Reshaping a minibinder for a cyanobacterial (2Fe-2S)-binding protein

Our starting design is a 90-residue minibinder that lays its second and third helices against a (2Fe-2S)-binding protein from Cyanophyceae. All structures and outcomes here are computed predictions, and real binding may differ.

Target: MANISPIAITFEDTGLVVSTSAGRSFMEICDEFNTPVLIGCRSASCGTCLVRITAGGDNLSPTSETEAILLSVLADGDPQARLACQCTVHGPISVRSF

Starting binder: RKRELLRRIDQLRRESRRARRRVRRRRPARAAYIELIFRKFIRQLRRIRRQALRMSEDEEGFDEFVDIALNGIEEFFRFFMREVERVLNQ

Co-folded model of the target and the binder:
């Protein structure tokens, strides 16, 4: 018996909707599902996984100090910008490529 | 340090354009995938260039900005070129 309802992740670029359990890393979700998000590094050093969270940003794990510094440089401090490779997803979100 | 960053941005833009053209010519069925990565990379280069032009070289944090920016664009470029080579060499 599932003890948590699945959450929906909407990828606005393609209209893809993924239904999955809460608390998964965004990278795990992208590895399991064929999403439009690019994962070029897994250590928050490049901008390949840069995405814009258009809805539900509070449902993501907090931005780490390392991620915040990189976002200030690569995304010009856009408040919706996140590095997907650094995120855990705890509730519904909508995502667009950056 | 600003000139170093801007020069590297220009170099990487030119090199990525050449690689994109090679894919379009030699593997047209795969060109859309490479185009997607290319456009994202060019947008990142453009954002970094704009930020660099707004900053003063004497500004606190400018050297750190350049270090992070250079590392980020080199890593992205390395990823792009790996994907290009994978597509070209199957």
């Amino acid at each position: 018996m599932a003890n948590i309802s699945p959450i929906a992740i909407t990828f606005e670029d393609t209209g893809l909707v993924v239904s999955t359990s809460a608390g998964r890393s965004f990278m795990e979700i992208c590895d399991e599902f064929n999403t439009p998000v690019l994962i070029g590094c897994r250590s928050a050093s490049c901008g390949t996984c840069l995405v814009r969270i258009t809805a539900g940003g509070d449902n993501l794990s907090p931005t780490s100090e390392t991620e915040a510094i990189l976002l200030s440089v690569l995304a010009d401090g856009d408040p919706q910008a996140r590095l997907a490779c650094q995120c855990t997803v705890h509730g519904p979100i909508s995502v667009r490529s950056f | 340090r600003k000139r170093e960053l801007l020069r590297r941005i220009d170099q990487l833009r030119r090199e990525s354009r050449r690689a994109r053209r090679r894919v379009r010519r030699r593997r047209p069925a795969r060109a859309a995938y490479i185009e997607l990565i290319f456009r994202k990379f060019i947008r990142q280069l453009r954002r970094i260039r704009r930020q660099a032009l707004r900053m003063s070289e004497d500004e606190e944090g400018f050297d750190e900005f350049v270090d992070i920016a250079l590392n980020g664009i080199e890593e992205f470029f390395r990823f792009f070129m790996r994907e290009v080579e994978r597509v070209l060499n199957q």

Helix 2 offers mostly polar side chains, reaching target Thr48, Leu50, Leu74, Asp76 and Phe98. Helix 3 rests against the target's cysteine-rich loop, around Cys46, and its helical Val73. Each round mutates the template, the best binder so far.

Round 1. Q: We change lysine 40 to asparagine and phenylalanine 76 to tyrosine. The lysine hydrogen-bonds to target Ser97 and the Thr48 and Leu50 backbone; the phenylalanine lies against target Gly47 and Thr48. Does predicted affinity improve?

A: No, it is poorer. The tyrosine packs similarly, but the asparagine loses those bonds, probably for lack of reach.

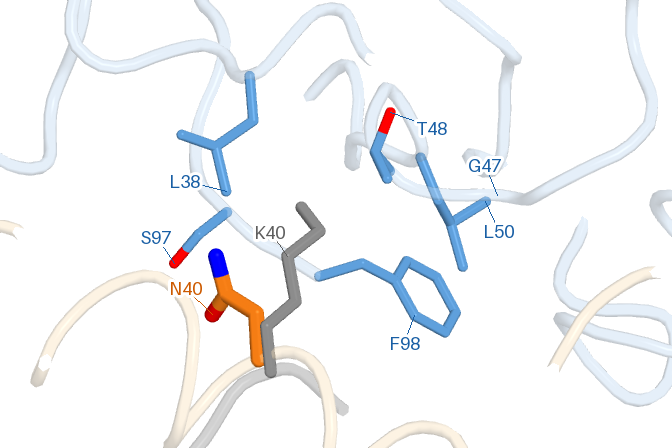
Lysine 40 to asparagine near target Thr48 and Leu50, with the old side chain gray, the new orange and target residues blue. Here and below, any dashes link polar atoms that lie close in one sampled model; the text goes by what most predictions agree on, which may be fewer bonds.

Round 2. Q: We change lysine 40 to tryptophan and glutamate 75, which touches target Cys46, to glutamine. Which way does predicted binding move?

A: Sharply downward. No reliable arrangement emerges, so contacts cannot explain the result.

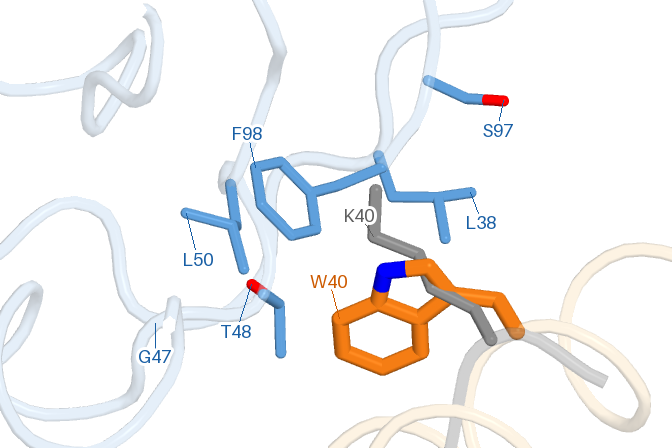
Lysine 40 to tryptophan near target Leu38, Thr48 and Leu50.

Round 3. Q: We change glutamine 44 to histidine, phenylalanine 65 to leucine and glutamate 75 to threonine. Respectively, the originals graze target Gly47 and Leu74, cover Val73 and touch Cys46. Is predicted binding lower or higher?

A: Much lower. The histidine gains contacts, but the leucine scarcely reaches target Val73, and binder Arg47 releases the target's Leu74 backbone. Those losses may outweigh the gain.

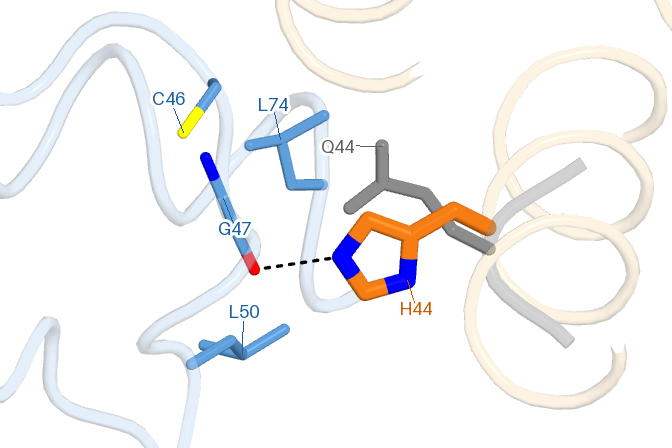
Glutamine 44 to histidine near target Gly47, Leu50 and Leu74.

Round 4. Q: We change lysine 40 to serine and isoleucine 48, which brushes target Val73 and Leu74, to asparagine. Is modelled affinity enhanced?

A: No, greatly diminished. The asparagine bonds to target Val73's backbone, but the serine only grazes target Leu38, again suggesting too short a side chain.

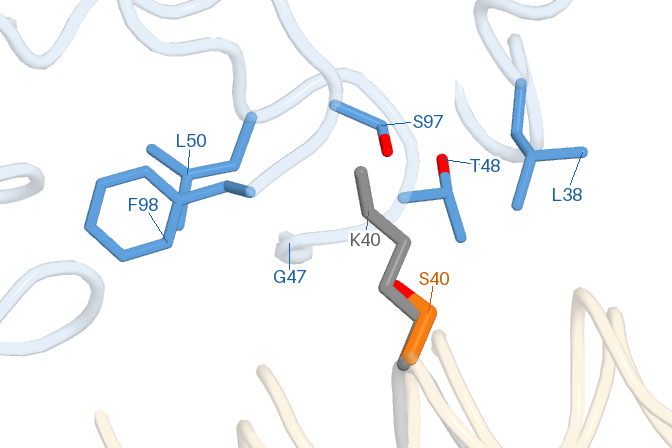
Lysine 40 to serine near target Leu38, Thr48 and Leu50.

Round 5. Q: We change lysine 40 to arginine, aspartate 67 to glutamate and glycine 72 to alanine. The aspartate has no steady partner; the glycine skims target Ser45 and Cys46. Claim: predicted binding improves. Agree or disagree?

A: Disagree; it is about equal, and the template stays. The arginine switches to target Pro36's backbone and Leu38, while the alanine meets target Cys46. Gains and losses may cancel.

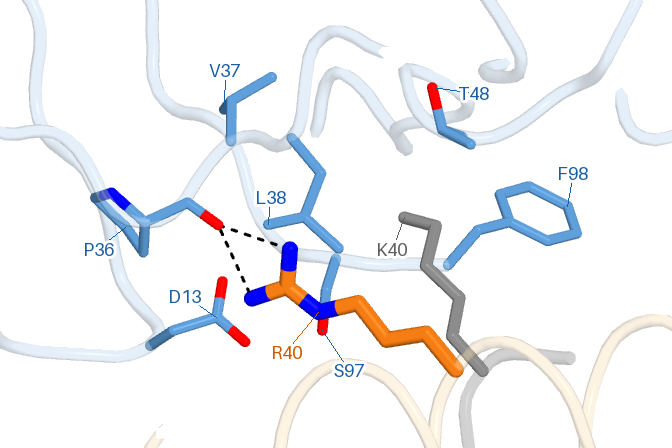
Lysine 40 to arginine near target Pro36 and Leu38.

Round 6. Q: We change glutamine 44 to phenylalanine and isoleucine 68, which rests on target Val73, to tyrosine. Would you expect less or more avid binding?

A: Less avid, by prediction. The phenylalanine covers target Cys46, Gly47 and Leu74, but the tyrosine leaves Val73 for target Thr66 and Ile69. Binder Ile37, Lys40 and Arg43 each lose a contact, suggesting the rings disturb the fit.

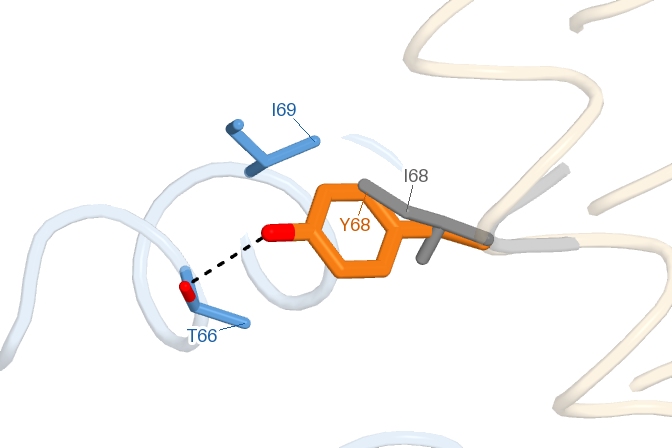
Isoleucine 68 to tyrosine near target Thr66 and Ile69, with the old binder overlaid on the new pose.

Round 7. Q: We change tyrosine 33, which has no steady partner, to arginine, and glycine 72 to alanine. Does this give better predicted affinity?

A: Yes, better, and both mutations enter the template. The arginine only brushes target Leu38. The alanine packs against target Cys46, and binder Glu75 bonds to target Ser45. A methyl group plausibly fills a gap and steadies the helix, though neither mutation is tested alone.

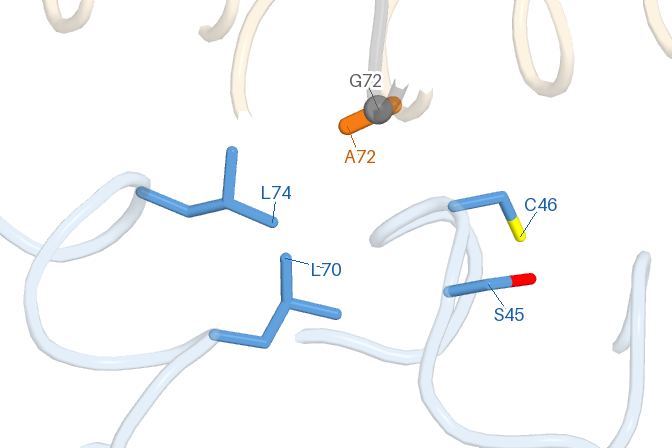
Glycine 72 to alanine near target Ser45, Cys46 and Leu74.

Round 8. Q: We change isoleucine 48 to valine, glutamine 51 to lysine and glutamate 64 to serine. In this template, the isoleucine contacts target Leu74, the glutamine grazes target Ser72, Val73 and Asp76, and the glutamate has no steady partner. Which way does predicted binding go?

A: Upward, and all three are carried forward. The valine makes only light contact, while the lysine lies against target Val73 and forms a salt bridge with target Asp76, which binder Arg50 releases. Binder Ala72 now reaches target Leu74. Lysine's greasy stem and charged tip seem well matched here, although the credit cannot be divided.

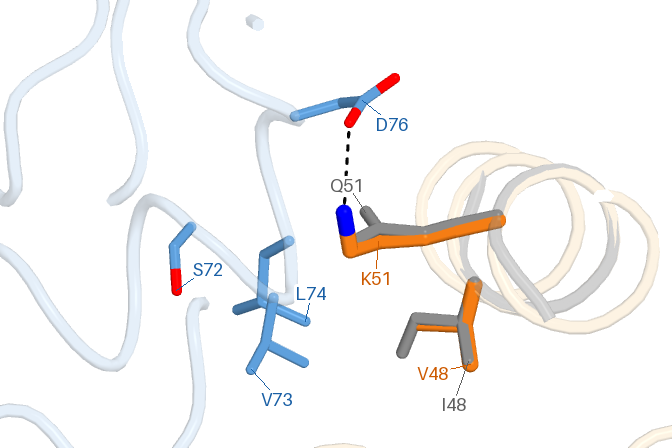
Glutamine 51 to lysine and isoleucine 48 to valine near target Val73, Leu74 and Asp76.

Round 9. Q: We change arginine 47 to methionine and lysine 51 to tyrosine. The arginine bonds to target Leu74's backbone and touches Phe98; the lysine pairs with target Asp76. Is predicted binding lower or higher?

A: Lower. Both replacements pack against the target, but the hydrogen bond and salt bridge vanish. Packing alone seems a poor substitute.

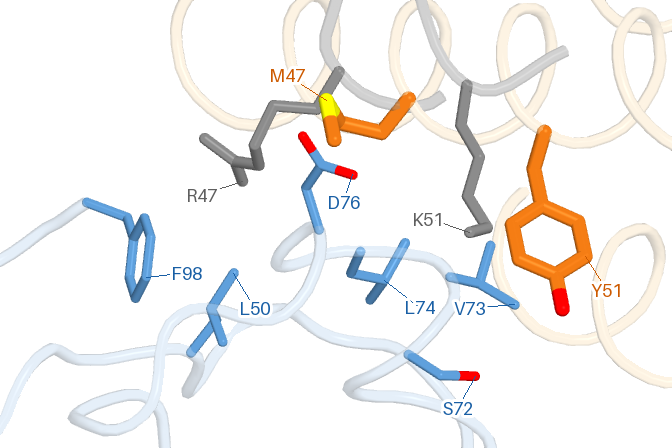
Arginine 47 to methionine and lysine 51 to tyrosine near target Val73, Leu74 and Asp76.

Round 10. Q: We change arginine 43 to valine, alanine 72 to glycine and phenylalanine 79 to methionine. On the target, the arginine bonds to Ser97 and Phe98's backbone, the alanine meets Cys46 and Leu74, and the phenylalanine spans Leu38, Gly40 and Thr48. Is modelled affinity enhanced?

A: No, greatly diminished. The valine finds no steady partner, the glycine hardly touches, and the methionine keeps only target Thr48. Any of these losses could contribute.

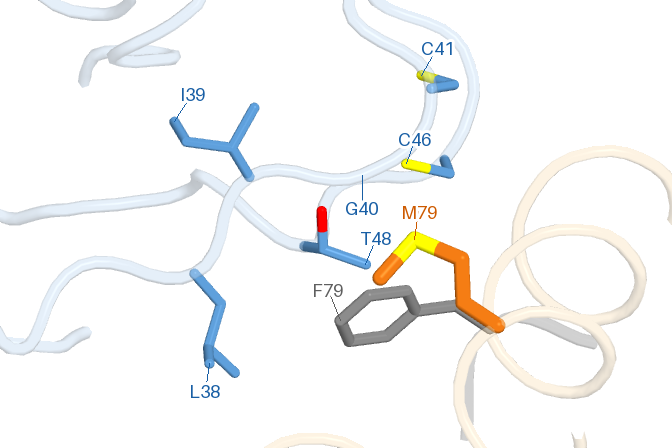
Phenylalanine 79 to methionine near target Leu38, Gly40 and Thr48.

Round 11. Q: We change valine 48, which grazes target Val73 and Leu74, to phenylalanine, and phenylalanine 79 to valine. Claim: this is predicted to bind better. Agree?

A: Disagree; it is predicted to bind far worse. The new ring covers both neighbors, but binder Lys51 and Ala72 lose their packing there, perhaps crowded out. The new valine misses target Leu38.

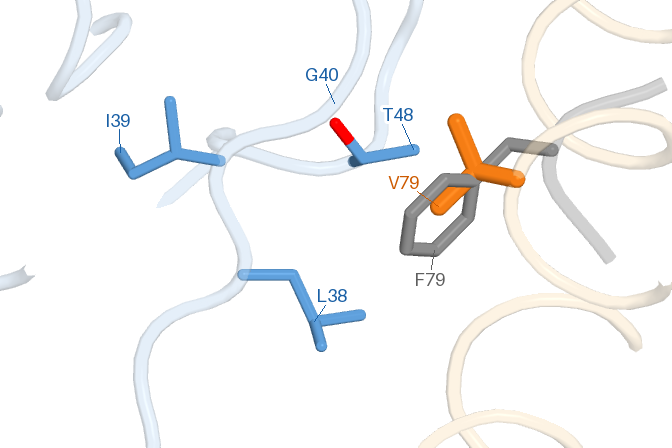
Phenylalanine 79 to valine near target Leu38, Gly40 and Thr48.

Round 12. Q: We change arginine 47 to threonine and phenylalanine 76 to lysine, altering contacts with target Leu74, Phe98, Gly47 and Thr48. Is predicted binding less or more avid?

A: Far less avid. Both replacements barely reach the target, and binder Lys40 loses its backbone bonds. The threonine probably lacks length, and the lysine a flat face.

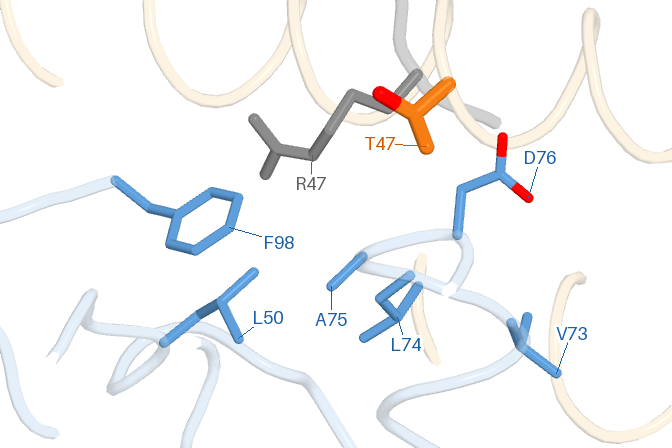
Arginine 47 to threonine near target Leu74, Asp76 and Phe98.

Round 13. Q: We change lysine 40 to glutamine and alanine 72 to serine. The originals hold the target's Thr48 and Leu50 backbone and its Cys46 and Leu74, respectively. Is predicted affinity better?

A: No, about equal, so the template stands. The glutamine settles against target Leu38, and the serine bonds to target Cys46's backbone. The lysine's bonds therefore seem replaceable.

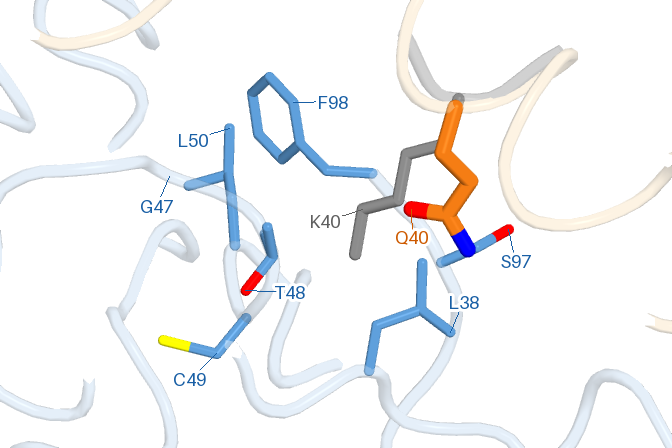
Lysine 40 to glutamine near target Leu38, Thr48 and Leu50.

Round 14. Q: We change glutamine 44 to leucine, phenylalanine 65 to asparagine and phenylalanine 76 to tyrosine. The glutamine now bonds to target Cys46's backbone; the rings cover target Val73, Gly47 and Thr48. Where does predicted binding go?

A: Steeply downward. Packing persists, but the leucine cannot make that bond, and binder Lys40 changes partners. The polar asparagine may also suit target Val73 poorly.

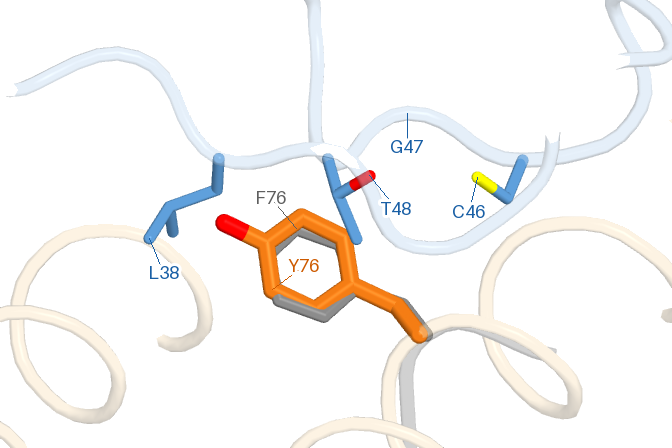
Phenylalanine 76 to tyrosine near target Gly47 and Thr48.

Round 15. Q: We change asparagine 71, which skims target Ser45, to lysine, and alanine 72, against target Cys46 and Leu74, to methionine. Is predicted binding lower or higher?

A: Much lower. The methionine additionally touches target Ser45 and Leu70, yet binder Arg43 and Arg47 each lose a hydrogen bond. Its bulk may wedge the surfaces apart.

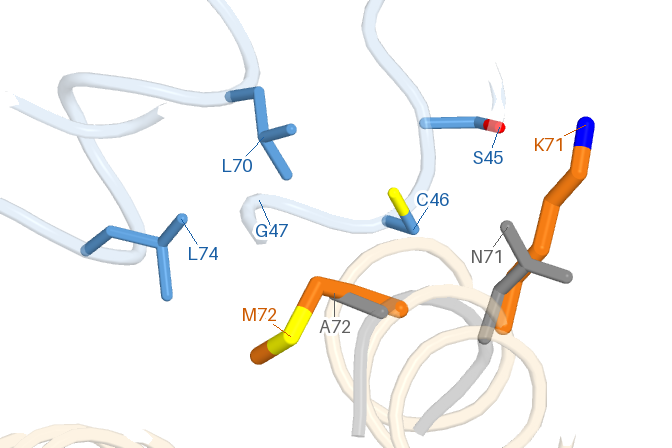
Alanine 72 to methionine and asparagine 71 to lysine near target Ser45, Cys46 and Leu74.

Round 16. Q: We change lysine 40 to phenylalanine and arginine 43 to valine. The originals bond to target Thr48, Leu50, Ser97 and Phe98. Is modelled affinity enhanced?

A: No, greatly diminished. The ring meets target Leu38 and Ser97, and the valine grazes target Phe98. Neither side chain can donate hydrogen bonds, which probably matters.

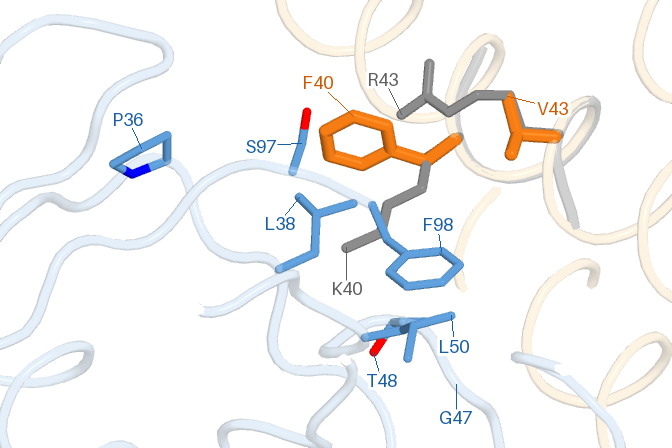
Lysine 40 to phenylalanine and arginine 43 to valine near target Leu38, Ser97 and Phe98.

Round 17. Q: We change isoleucine 68 to arginine, alanine 69 to aspartate and phenylalanine 76 to tyrosine. The first two originals border target Val73; the third covers target Gly47 and Thr48. Claim: predicted binding improves. Agree?

A: Disagree; it is far worse. The tyrosine bonds to target Thr48, but the binder shifts and the arginine barely touches target Val73. Charges beside that nonpolar residue may be responsible.

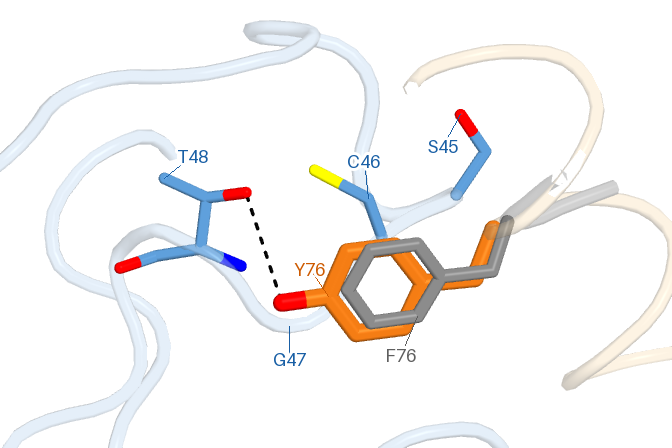
Phenylalanine 76 to tyrosine near target Gly47 and Thr48, with the old binder overlaid on the new pose.

The best design is the round 8 template, with a confidently modelled interface and far better predicted binding than the start. It carries Arg33, Val48, Lys51, Ser64 and Ala72.

Final binder: RKRELLRRIDQLRRESRRARRRVRRRRPARAARIELIFRKFIRQLRRVRRKALRMSEDEEGFDSFVDIALNAIEEFFRFFMREVERVLNQ

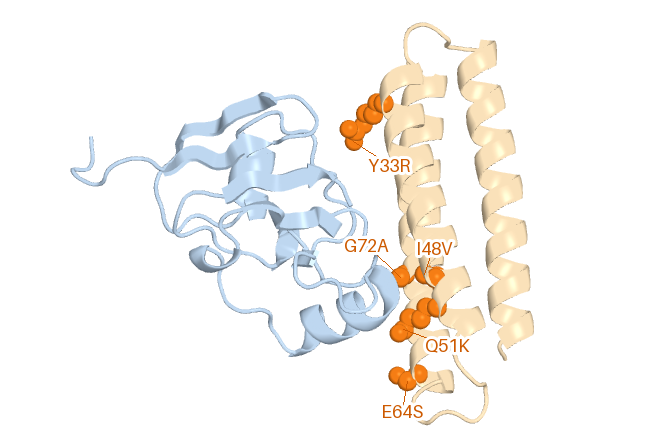
The final complex, with the target pale blue, the binder pale orange and mutated side chains as orange spheres.

What does this target want? On helix 2, the predictions favor long polar side chains: Arg43, Gln44 and Arg47 bonding to target backbone, and Lys51 and Arg54 pairing with target Asp76. Binder position 40 takes lysine, with arginine or glutamine apparently tolerated.

On helix 3, they favor nonpolar Phe65 and Ile68 against target Val73, a small residue at 72 and Glu75 beside target Cys46, and Phe76 and Phe79 across the loop around target Thr48.

Since mutations always come in groups, individual effects remain inferences. Still, the predictions argue against short or aromatic residues at binder position 40, bulk at 72, charges at 68 and 69, and trading polar anchors for extra packing.